Student: The target is a bacterial mRNA interferase, with this sequence: MHRGEIYLVDLRNPVGSEQSGVRPAVIVQNEVGNAHSPTTIICPLTSQVKNMGATHVTLSPDDCGILKESTVLCEQVRVIDKSRIRNKVGEIRNKEKIEAINQKLLISIGII

The starting binder is a nanobody: QVQLVESGGGLVQAGGSLRLSCAASGSVSSIYSMGWYRQAPGKERELVAAIKIATGITYYADSVKGRFTISRDNAKNTVYLQMNSLKPEDTAVYYCAAISRTGLTYYWGQGTQVTVSS

Backbone model:
């Protein structure tokens, strides 16, 4: 797996407003971690049409080869064990969208 | 619950054509779009083509644009993939997929083998 790839992930046992169930998520962990760690870092996707948050990035099928337009929730960045990962369903090919995710992660953790 | 059944795979010479079919059954009114993924040996599964069921709007991977055509027959709840000008690199297991209107549920077919010989 590599950064920018989109997998179905099993996010059982959510609390409150956490994204839950089996849903698409983008890999945001560095490549050394993806190669060597039993865990990875993801941002979940949602297909709900809502007010665009400061830490959200939209993805179209053209951006990443997914079956439905989706929003990356960078504020819900989290670690998961790799055993939660199911099928690969896309990969972000649009470099501007990768950079937008990078910026929204920095915003989400208070750097910028 | 949605069930997807593929057919039409097989062996074909390079430059040849195949047509894949995927019939959906069950809660078909819940389907937003359907498409075809493929997985070649030693590769990850990738989206090849997709179609929004209600509108007919299509998507194609760059590697298949101009050679593959996805279409639908909503009366039969079936999508088709017409594959022309086939190349050895198109050799893969082809999976029909559907996504629910909520975007949370993916449904998968069993897969059908397509082998393109040179």
């Amino acid at each position: 797996m590599h950064r920018g790839e989109i997998y179905l992930v099993d996010l059982r046992n959510p609390v409150g407003s956490e994204q839950s169930g089996v849903r698409p998520a983008v890999i945001v962990q560095n490549e050394v971690g993806n190669a060597h760690s039993p865990t990875t870092i993801i941002c979940p996707l949602t297909s709900q049409v809502k007010n665009m948050g400061a830490t959200h990035v939209t993805l179209s099928p053209d951006d990443c080869g997914i079956l439905k337009e989706s929003t990356v929730l960078c504020e819900q960045v989290r670690v998961i064990d790799k055993s939660r990962i199911r099928n690969k369903v896309g990969e972000i090919r649009n470099k501007e969208k990768i950079e937008a995710i990078n910026q929204k992660l920095l915003i989400s953790i208070g750097i910028i | 619950q949605v069930q997807l059944v593929e057919s039409g795979g097989g062996l074909v010479q390079a430059g040849g054509s195949l047509r894949l079919s995927c019939a959906a059954s069950g809660s078909v009114s819940s389907i937003y779009s359907m498409g075809w993924y493929r997985q070649a040996p030693g590769k990850e599964r990738e989206l090849v083509a997709a179609i929004k069921i209600a509108t007919g709007i299509t998507y194609y991977a760059d590697s298949v644009k101009g050679r593959f055509t996805i279409s639908r027959d909503n009366a039969k709840n079936t999508v088709y993939l017409q594959m022309n000008s086939l190349k050895p690199e198109d050799t893969a297991v082809y999976y029909c997929a559907a996504i629910s209107r909520t975007g949370l549920t993916y449904y998968w077919g069993q897969g059908t083998q397509v082998t393109v010989s040179s």

Where does it sit?

Tutor: On the target's loop from G65 to K68, neighbouring strand residues such as L8, P24 and V89, and the loop residue S47. Numbering runs sequentially along each chain, without an antibody scheme. All structures and binding effects here are computed, not measured.

Student: The binder's S33, in CDR1, hydrogen-bonds to the backbone of target L67. How does S33E compare with the starting design?

Tutor: It is predicted to fall far short, with no reliable docked arrangement. Glutamate is longer and charged, and probably cannot fit where serine donates that bond.

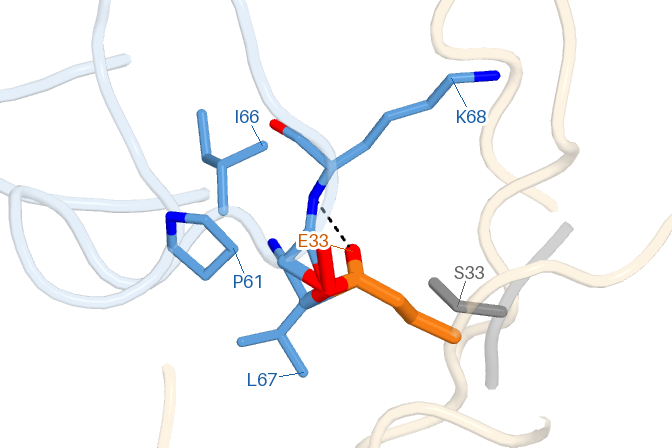
S33E near target P61, I66, L67 and K68, with the old side chain gray, the new one orange and target residues blue. Dashes in these pictures mark polar contacts in a single prediction; the text follows the consensus of the predictions, so the two can differ.

Student: After S33W replaces that same serine, how well does the nanobody bind?

Tutor: Probably much less well. No convincing complex emerges, suggesting too little room for an indole ring.

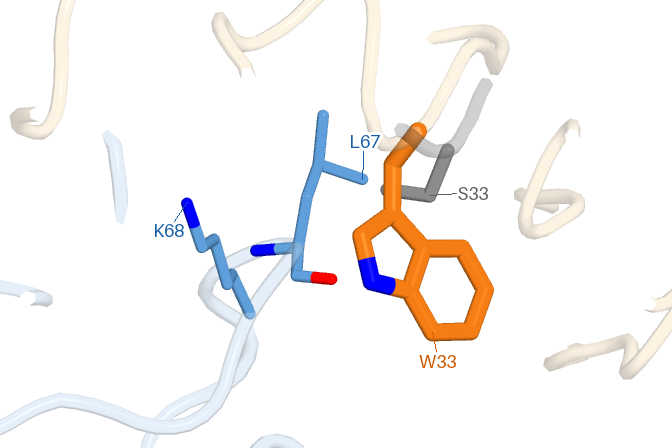
S33W beside target L67 and K68.

Student: Binder G35, in CDR1, only grazes target L67. Is G35V better or worse?

Tutor: Far worse, by prediction, and its placement is uncertain. Glycine may leave space that the target's leucine needs.

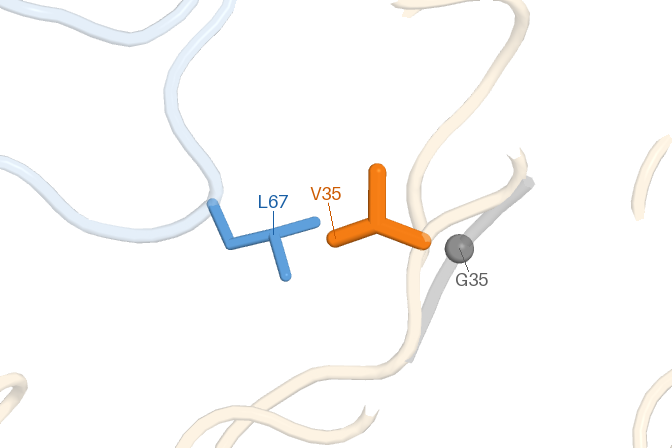
G35V laid onto the earlier design's pose, with target L67.

Student: In CDR3, T102 makes a backbone hydrogen bond to target S47, and G103 brushes target P24, S47 and K68. Does T102S/G103S give better affinity?

Tutor: Yes, better predicted affinity, so this mutant becomes the running best. S102 makes only light contact, but binder S103 and S100 gain backbone hydrogen bonds to target K68, and binder L104 packs against target P24. Some contacts elsewhere go. The loop may settle more favorably, though neither change can be credited alone.

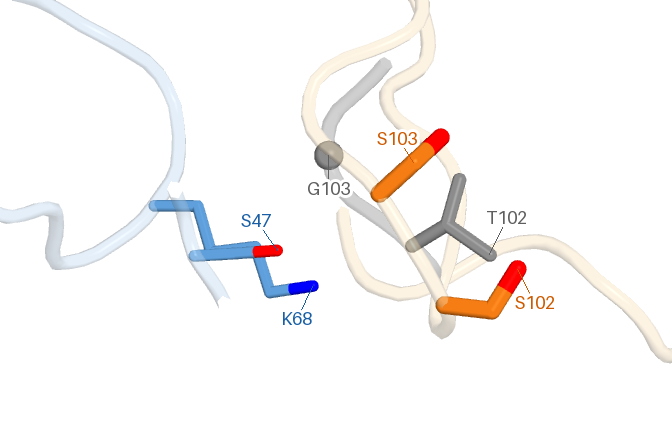
T102S/G103S with target S47 and K68.

Student: That CDR3 leucine, L104, lies against target P24, L45, T46, S47, K68 and S70. Should I prioritize L104A?

Tutor: No, predicted binding falls. Alanine keeps only P24, and the bond from binder S103 to target K68 disappears. A methyl group probably leaves this hollow underfilled.

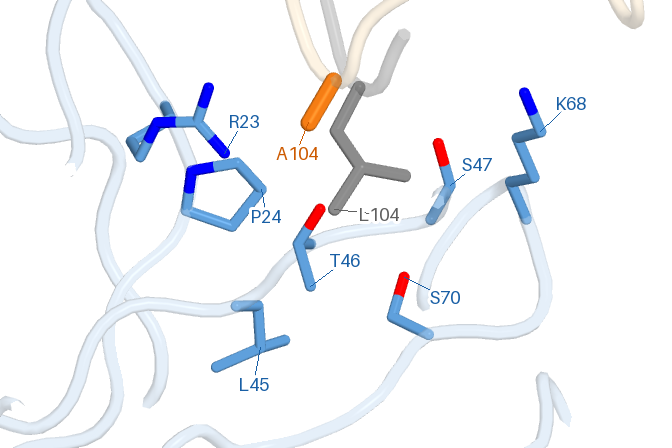
L104A with target R23, P24, L45, T46, S47, K68 and S70.

Student: Binder S33 bonds to target L67's backbone, and A97, in CDR3, just reaches that leucine. Is binding preserved in S33T/A97L?

Tutor: No, it is predicted to drop sharply, with no dependable pose. Crowding around L67 is plausible, but this pair alone cannot show which change is responsible.

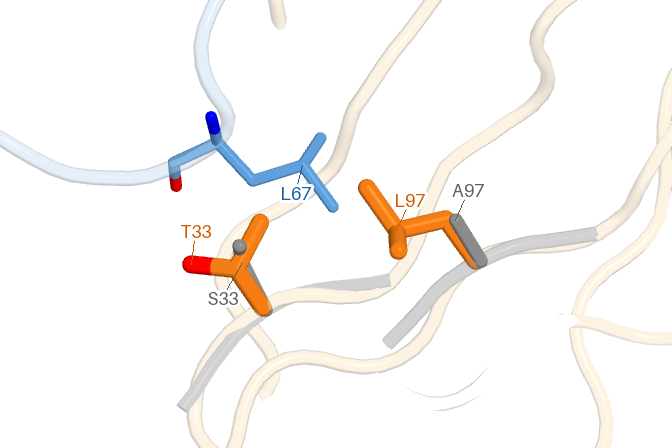
S33T/A97L laid onto the earlier design's pose, with target L67.

Student: Binder S102 lightly touches target S47, Q48 and K68. How does S102Y compare with the running best?

Tutor: The predictions match closely, so serine stays. Y102 makes a backbone hydrogen bond to target Q48, which needs no aromatic ring. The position seems tolerant of size.

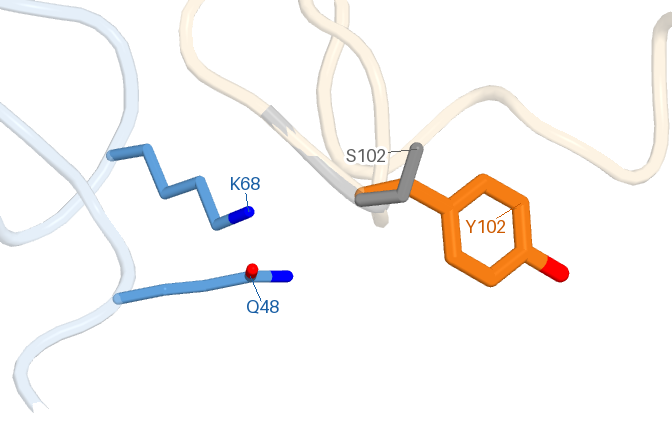
S102Y with target Q48 and K68.

Student: In CDR3, S100 has its backbone bond to target K68, and L104 occupies the hollow by target P24. How does binding fare after S100D/L104I?

Tutor: It is probably weaker. D100 keeps the bond. I104 retains target P24, T46 and S47 and adds R23, but loses L45, K68 and S70. Isoleucine's earlier branch may fit less well, although the aspartate could also contribute.

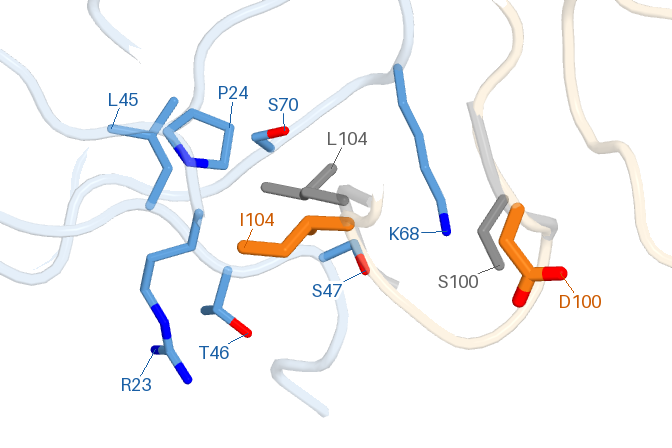
S100D/L104I with target R23, P24, L45, T46, S47, K68 and S70.

Student: What about S33T alone, where serine bonds to target L67's backbone? Better or worse?

Tutor: Neither; it is predicted to be about the same, and serine stays. Threonine keeps the bond and adds packing on L67, while binder Y37 loses a bond to target G65. A small hydroxyl side chain seems to suit the spot, which points to A97L as the main problem in the earlier pair.

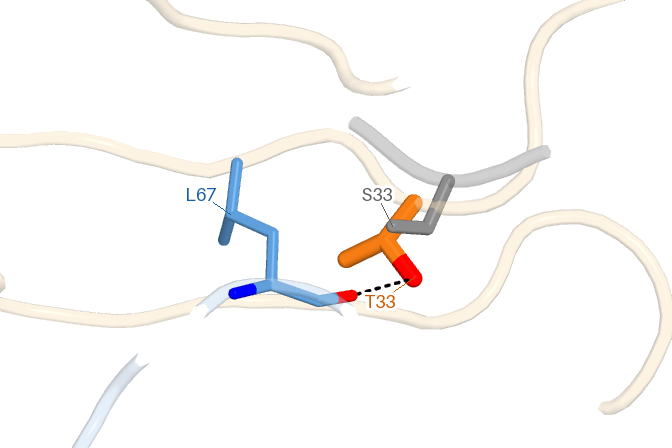
S33T beside target L67.

Student: Binder Y32, in CDR1, rests against target K68. Does Y32D improve affinity?

Tutor: Yes, in the prediction, and it joins the running best. Aspartate still packs on K68 and adds a salt bridge. That pairing likely outweighs the lost backbone bonds from binder S100 and R101 to this lysine, and the like charge of binder K52, now close by.

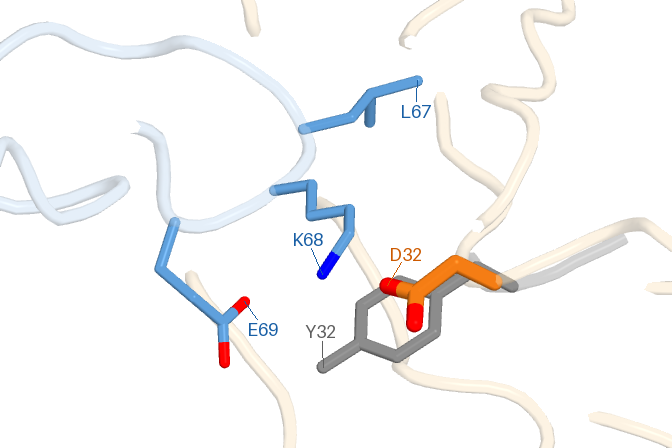
Y32D with target L67, K68 and E69.

Student: Binder S33 now packs against target L67. Should I prioritize S33L?

Tutor: No, predicted binding falls steeply. Leucine contacts target K68 instead, and binder D32 loses its packing there. As with glutamate and tryptophan, the side chain is probably too large.

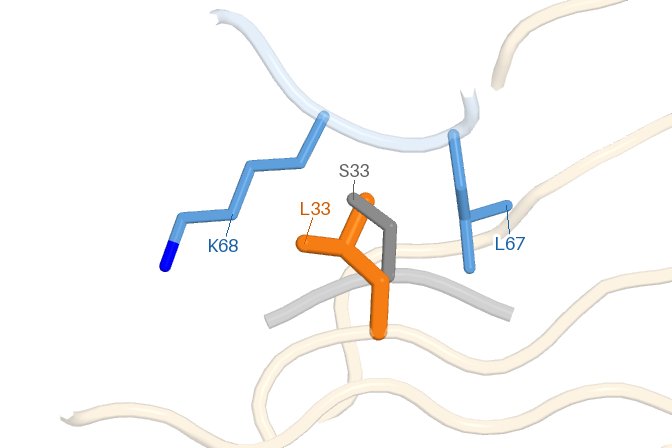
S33L with target L67 and K68.

Student: Y106, in CDR3, packs on target L8, L67 and V89 and hydrogen-bonds to L67's backbone. Does Y106H preserve binding?

Tutor: No, the modelled binding is greatly reduced. Histidine keeps only L8. Its smaller, more polar ring apparently cannot span the hydrophobic patch or reach that backbone.

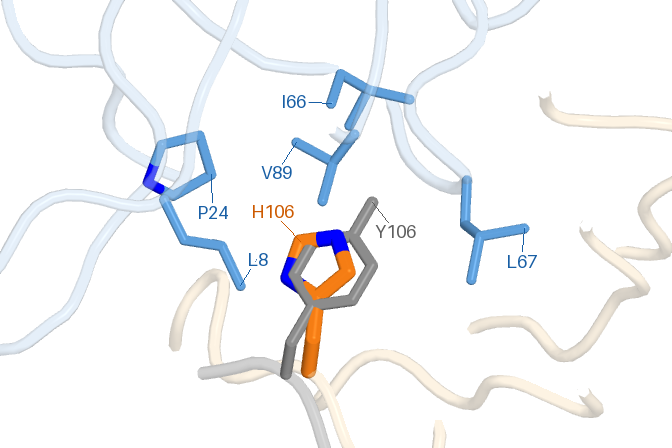
Y106H with target L8, P24, I66, L67 and V89.

Student: Binder I99, in CDR3, leans on target L67 and K68. How does I99V compare?

Tutor: It is predicted to outperform the running best and is carried forward. Valine keeps L67 and gives up K68. The contacts don't explain the gain, though a shorter side chain might ease crowding near the lysine.

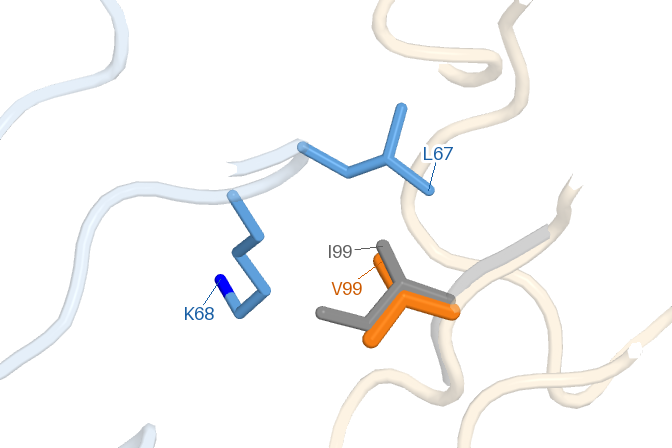
I99V with target L67 and K68.

Student: Binder Y106 still spans target L8, L67 and V89. How well does the nanobody bind after Y106S?

Tutor: Probably far less well, and no trustworthy complex forms. Serine has a hydroxyl, but presumably lacks the reach and nonpolar surface to replace tyrosine.

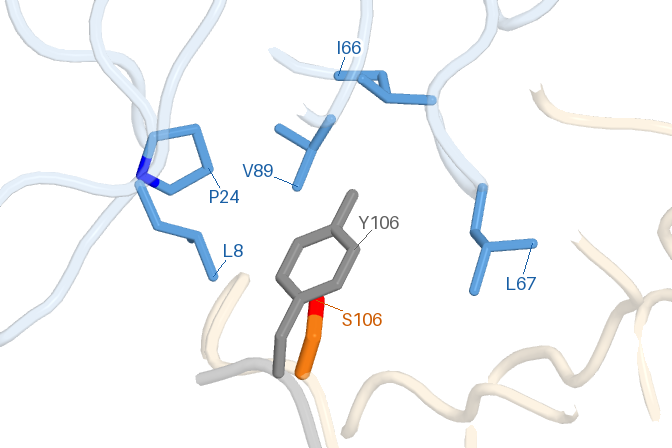
Y106S with target L8, P24, I66, L67 and V89.

Student: L104S/L104's neighbour Y106 could change together too: L104S/Y106T replaces both the leucine against target P24, L45, T46, S47 and K68 and that tyrosine. Better or worse?

Tutor: Much worse in the prediction, without a credible pose. Both large side chains become small and polar, likely stripping away hydrophobic packing. Their shares cannot be separated, though shrinking either has already been unfavorable.

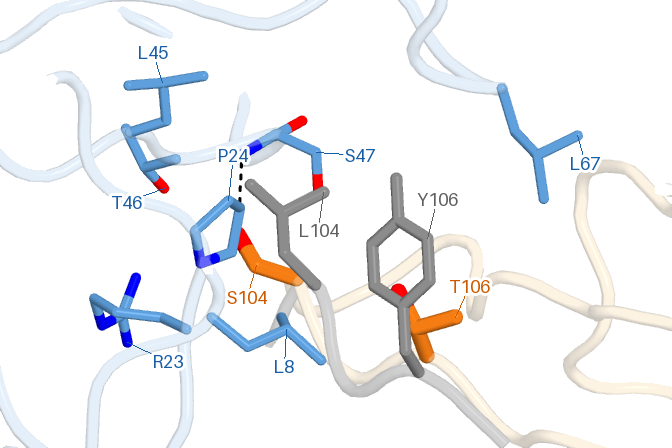
L104S/Y106T with target L8, R23, P24, L45, T46, S47 and L67.

Student: Binder A97 makes only glancing contact with target L67. Does A97V give better affinity?

Tutor: No, about equal predicted affinity, so alanine stays. Valine packs on L67 while binder Y37 loses its contact there, perhaps an even trade. There seems to be room for valine, but probably not leucine.

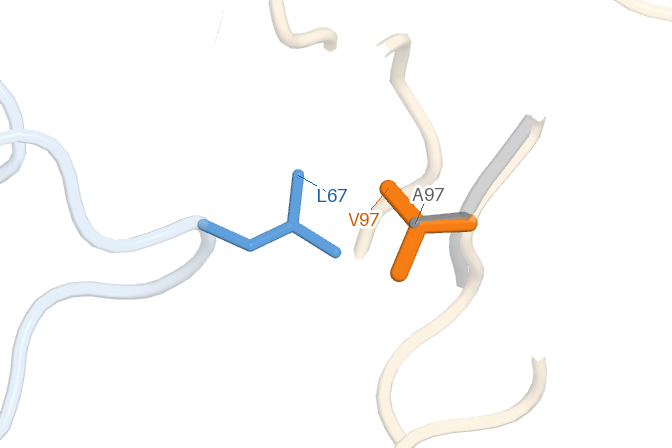
A97V beside target L67.

Student: Which design comes out best overall?

Tutor: The one carrying Y32D/I99V/T102S/G103S, with a confidently modelled interface and far better predicted binding than the start: QVQLVESGGGLVQAGGSLRLSCAASGSVSSIDSMGWYRQAPGKERELVAAIKIATGITYYADSVKGRFTISRDNAKNTVYLQMNSLKPEDTAVYYCAAVSRSSLTYYWGQGTQVTVSS

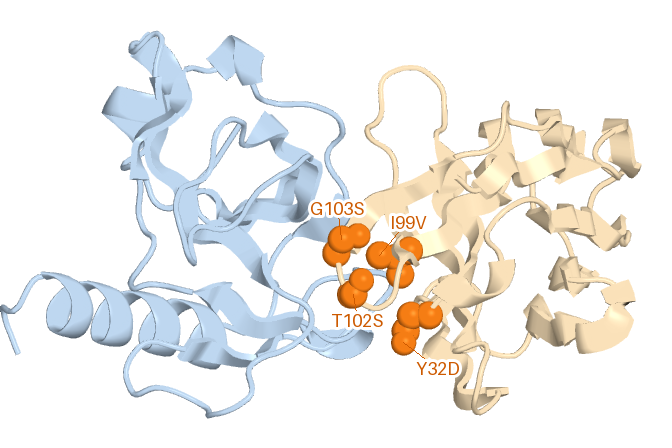
The whole final complex, with the target pale blue, the binder pale orange and side chains that differ from the start as orange spheres.

Student: So what does this target want from a binder?

Tutor: The predictions favor a close, mostly hydrophobic fit around target L67. Binder Y106 covers it together with target L8 and V89, and bonds to its backbone. Binder V99 and the framework residues Y37 and L47 also pack on L67, while W108 meets target V89; those framework positions remain untested.

Beside that core, they favor leucine at binder 104 for the hollow by target P24, L45 and T46, and aspartate at binder 32 to pair with target K68. Valine is preferred to isoleucine at 99. Serines at 102 and 103 help as a pair, although 102 also accepts tyrosine.

The binder positions crowded around target L67 do best small: serine or threonine at 33, glycine at 35, and alanine or valine at 97. The predictions argue against adding more bulk there, and against shrinking L104 or Y106.